The target is RelE, an addiction module toxin from an unclassified member of the Nitrosopumilales, and the sequence shown may be a single domain of it.

Target sequence: MKDWIPDRRPTFSKQFGNLDSKTQKRVKDAVLELLTSENPARLGEYKQDMRIFAYNIGKKYRILYNVNWNDNTIEFLRVCDHKSVYSKD

The starting binder is a nanobody: QVQLVESGGGLVRPGGSLRLSCAASGSISNVRFEGWYRQAPGKQRELVARIYMLGIILYADSVKGRFTISRDNAKNAVYLQMNSLKPEDTAVYYCNAIFRSRKRPNYWGQGTQVTVSS

The site spans the target's N-terminal stretch from M1 to R8, helical residues including F12, F16, K28, V31 and L32, and the region from N70 to F76. The nanobody, numbered sequentially rather than by an antibody scheme, meets it mainly through CDR2. Each mutant is compared with the parent, the best design so far. All structures and effects here come from a model and remain plausible but untested predictions.

What does L54V do in CDR2? It is predicted to weaken binding greatly. The leucine rests against target F16 and K28 and hydrogen-bonds to K28 through the backbone, whereas valine only grazes K28. Binder M53 also loses target F12. Valine is probably too short for this spot.

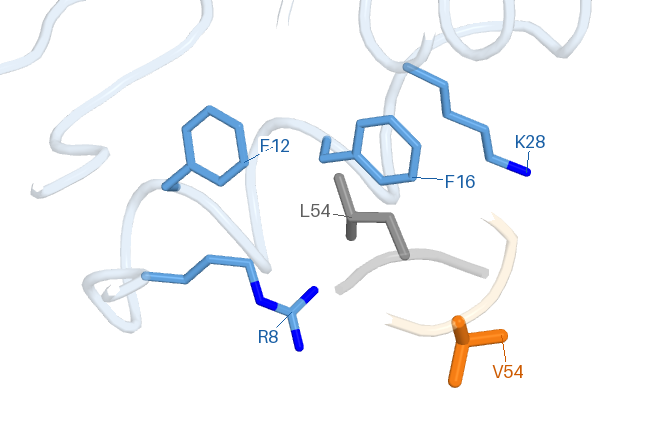
L54V is shown with target R8, F12, F16 and K28, with the old side chain gray, the new one orange and the target blue. Dashes in these pictures mark polar contacts in a single prediction; the text counts only contacts that most of the models share.

How does R50E+L58M fare in the same loop? Predicted binding is far weaker, and the model cannot place the mutant reliably. In the parent, R50 forms a salt bridge with target D3 and L58 lies against target M1. Glutamate would face a like charge, a plausible cause, though the two substitutions are not tested separately.

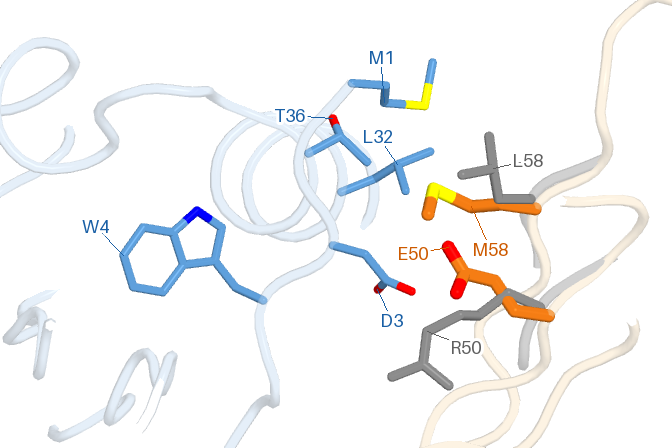
R50E+L58M is laid onto the parent's pose, near target M1, D3 and L32.

What about Y52Q+L54I? This pair is also expected to weaken binding sharply. Y52 hydrogen-bonds to target D3 and covers P6, L32 and L35, while glutamine merely brushes P6 and L35. Isoleucine adds target R8, F12 and V31 but lacks the backbone bond to K28. The lost ring and hydrogen bonds may outweigh the added packing.

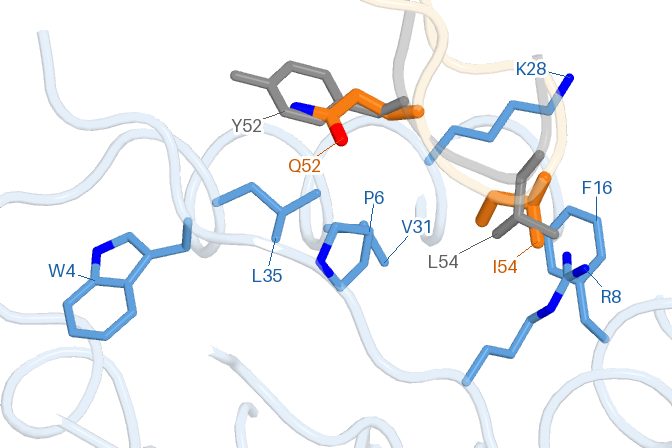
Y52Q+L54I is shown with target P6, F16, K28 and L35.

Does F33Y, in CDR1, make a difference? It is predicted to strengthen binding, and the mutant becomes the parent. Phenylalanine has no lasting contact, but tyrosine hydrogen-bonds to target D3, presumably through its added hydroxyl. Neighboring binder R32 now lies along target I5 and P6 and forms a salt bridge with D7. Engaging CDR1 seems to more than repay the loss of Y52's bond to D3 and of M53's contacts with target F12 and V31.

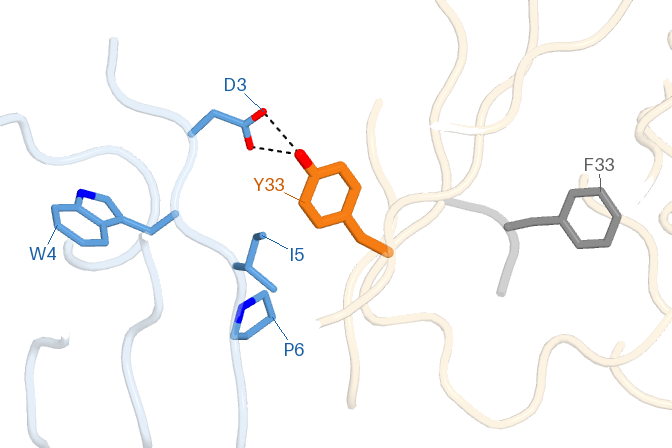
F33Y is shown near target D3, I5 and P6, with the old binder laid onto the new pose.

What happens with R32W+Y33I? Modelled binding weakens greatly. Neither new residue holds on to the target, so R32's packing, its salt bridge and its hydrogen bond to the target P6 backbone disappear along with Y33's bond to D3. The binder shifts, and although Y52 regains D3, that apparently cannot replace the CDR1 contacts.

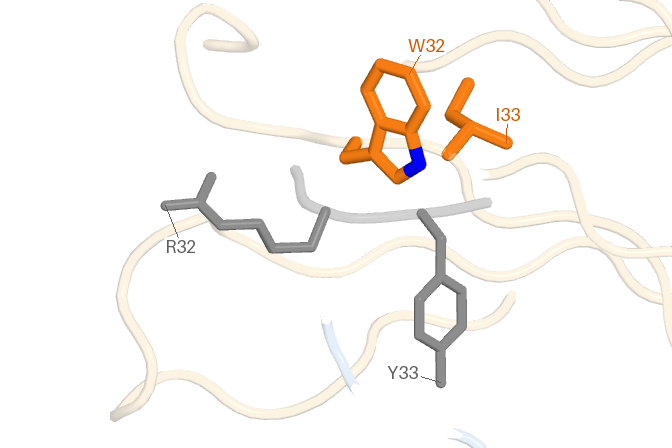
R32W+Y33I is shown with the old binder laid onto the new pose and no target residue close enough to draw.

Where does L54I+F99W lead? It leads to weaker predicted binding. In this parent L54 reaches target R8, F12 and F16, and isoleucine keeps only F16. In CDR3, either ring at position 99 just skims target I5. The contacts point toward position 54, without ruling out a cost from tryptophan.

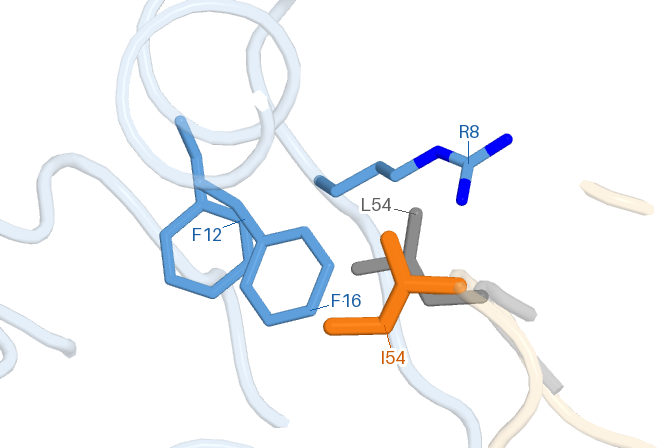
L54I is shown with target R8, F12 and F16.

How does the model treat Y33L+L58I? It predicts much weaker binding. Leucine cannot make tyrosine's hydrogen bond to target D3, and I58 keeps target L32 but lets go of M1. The pose moves and binder R32 loses target I5 and P6, suggesting that Y33 may help hold CDR1 in place, though L58I could share the blame.

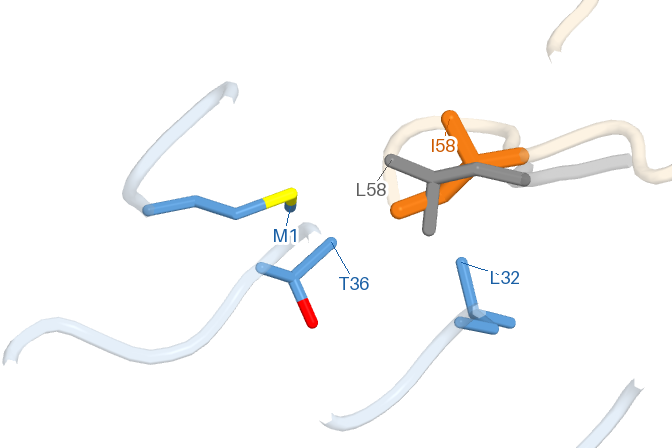
L58I is shown with target M1, L32 and T36.

What comes of M53F+L54F? The pair is predicted to strengthen binding and is carried forward. F53 keeps methionine's contacts with target P6, R8 and F76 and adds F12 and V31. F54 keeps target R8, F12 and F16, adds S13 and restores the backbone bond to K28, while binder L58 slips off target L32. Broad rings probably fill this largely hydrophobic surface more completely.

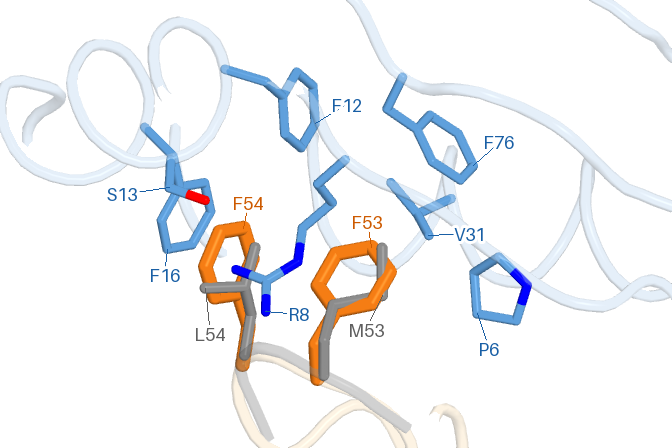
M53F+L54F is shown with target P6, R8, F12, S13, F16, V31 and F76.

What follows from R32Y? Predicted binding is essentially unchanged, so the parent stays. Tyrosine gives up the salt bridge to target D7 and the bond to the P6 backbone, yet lies against I5, P6 and D7. Elsewhere, binder L58 and R104 gain target T36 and T73, while binder Y52 and I98 lose target L32 and I5. These exchanges seem to balance, so the salt bridge appears replaceable.

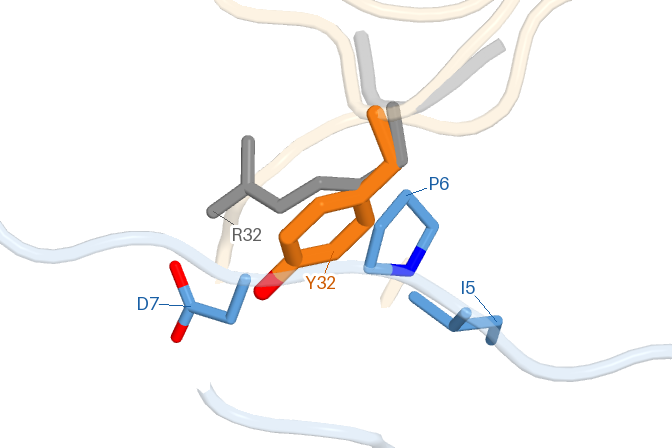
R32Y is shown with target I5, P6 and D7.

And I56Y+S101A? Computed binding weakens drastically, with no dependable pose emerging. The parent's I56 in CDR2 nestles against target K28, V31 and L32, whereas S101 in CDR3 only skirts target I5 and D71. Tyrosine may be too bulky against the helix, but alanine's part cannot be separated out.

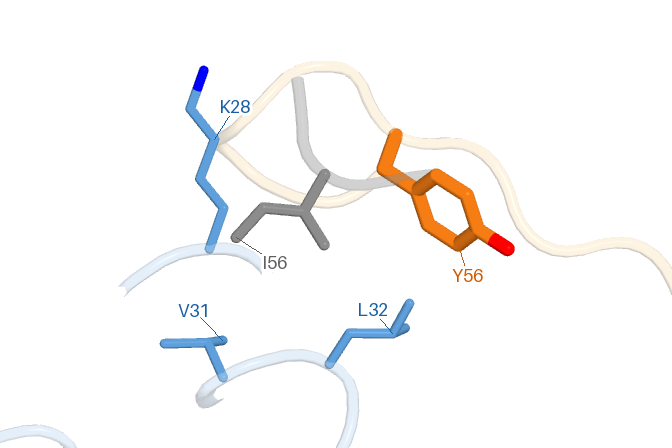
I56Y is shown with target K28, V31 and L32.

What is the effect of F53L? It is predicted to weaken binding. Leucine retains target P6 and R8 but no longer reaches F12, V31 or F76. This single substitution supports the idea that the ring contributes by spanning the hydrophobic patch.

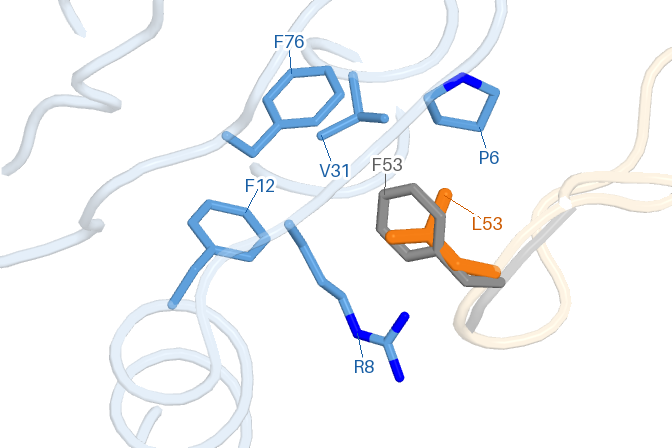
F53L is shown with target P6, R8, F12, V31 and F76.

How does R32E+Y33L compare? Binding is expected to weaken. Glutamate keeps target P6 and forms a salt bridge with R8 instead of D7, but loses I5 and the P6 backbone bond. L33 loses the bond to target D3, and binder F54 comes off R8. Framework Y37 picks up D3, binder R104 pairs with D7 and L58 regains target L32, which may soften the loss.

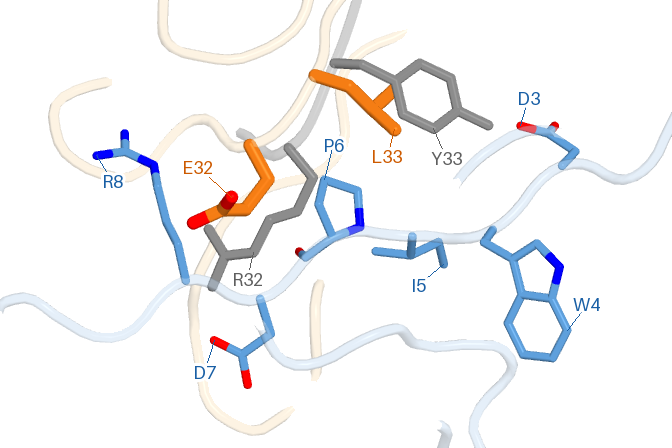
R32E+Y33L is shown with target D3, I5, P6, D7 and R8.

Does I57V, in CDR2, matter? The model sees no real change in binding, and the parent is kept. Both side chains have only glancing contact with target L32, so removing a methyl group probably costs little.

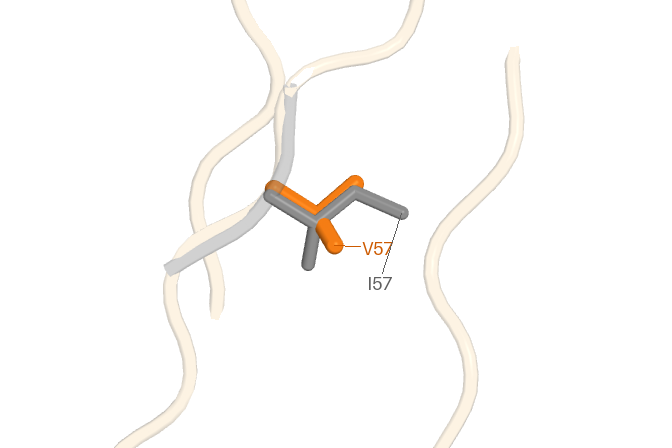
I57V is shown with no target residue close enough to draw.

What results from Y52N+F54W? A large weakening of binding is predicted, and the model finds no convincing placement. Asparagine is small and polar where Y52 covers target P6, L32 and L35, and tryptophan may overfill the space F54 occupies beside target F12 and F16. Either could be responsible.

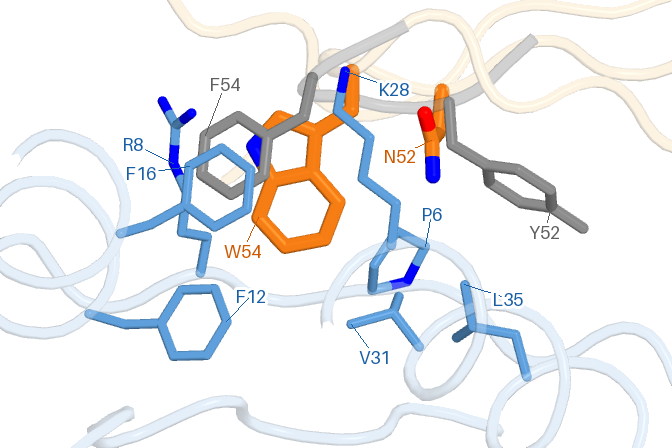
Y52N+F54W is shown with target P6, F12, F16, K28 and L35.

What does G55D+R100H bring? It is predicted to strengthen binding, and this mutant takes over as parent. Position 55 in CDR2 makes no persistent contact as either glycine or aspartate. In CDR3, R100's salt bridge with target D7 gives way to H100 resting against target D71. The contacts do not clearly explain the gain, and neither substitution can be credited alone.

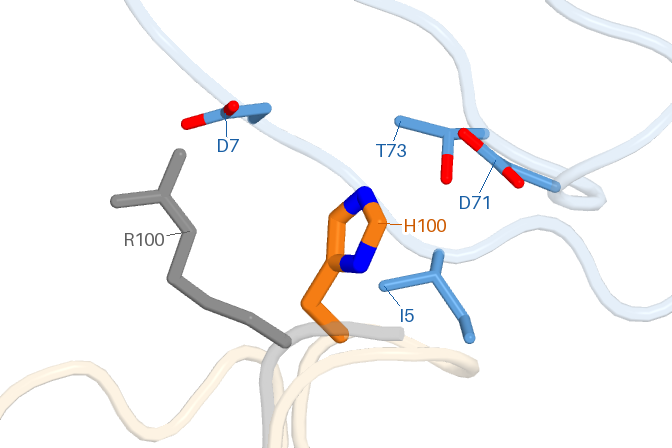
R100H is shown with target I5, D7, D71 and T73.

What happens with F54I? Predicted binding weakens steeply. Isoleucine keeps target F16 and the backbone bond to K28 but loses R8, F12 and S13. As with valine, a side chain that branches close to the backbone seems a poor fit here.

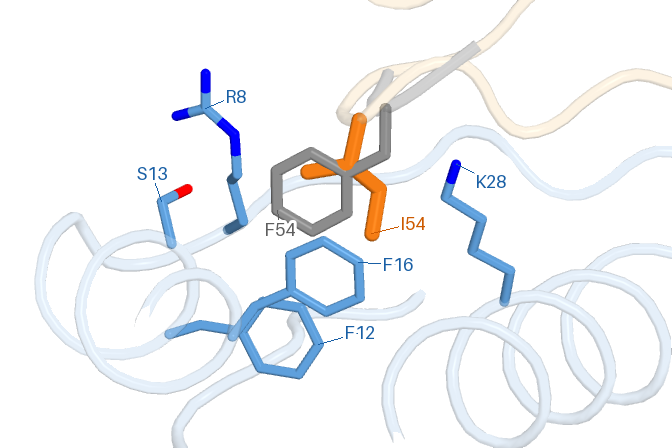
F54I is shown with target R8, F12, S13, F16 and K28.

The best design carries F33Y+M53F+L54F+G55D+R100H. It has a confidently modelled interface and is predicted to bind far more strongly than the starting nanobody.

Final sequence: QVQLVESGGGLVRPGGSLRLSCAASGSISNVRYEGWYRQAPGKQRELVARIYFFDIILYADSVKGRFTISRDNAKNAVYLQMNSLKPEDTAVYYCNAIFHSRKRPNYWGQGTQVTVSS

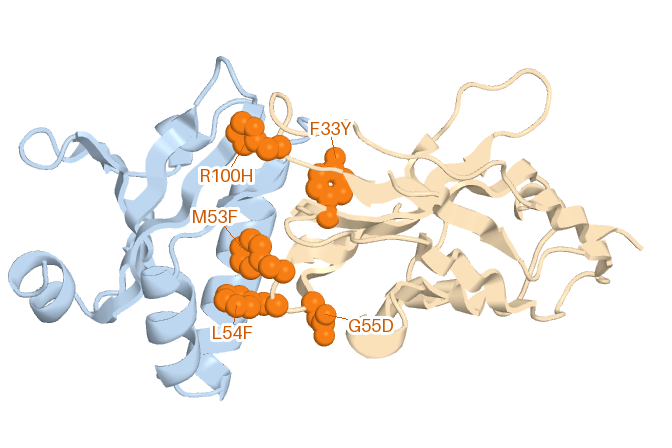
The final complex shows the target in pale blue, the binder in pale orange and the side chains that differ from the start as orange spheres.

For this target, the predictions favor a hydrophobic CDR2 core. That means phenylalanine at binder position 53 over target P6, F12, V31 and F76, and phenylalanine at 54 against target R8, F12 and F16. Y52 and I56 are best kept against the helix bearing target L32, although the evidence for them comes from paired substitutions.

Around that core, the models favor partners for the target's aspartates: binder Y33 and R50 for D3, R32 for D7, and H100 and R102 beside D71. Tyrosine serves about as well at 32, and valine is tolerated at 57. The predictions argue against valine or isoleucine at 54 and leucine at 53. Less directly, they also disfavor aliphatic residues at 33, an acid at 50, smaller polar residues at 52, tryptophan at 54 and tyrosine at 56.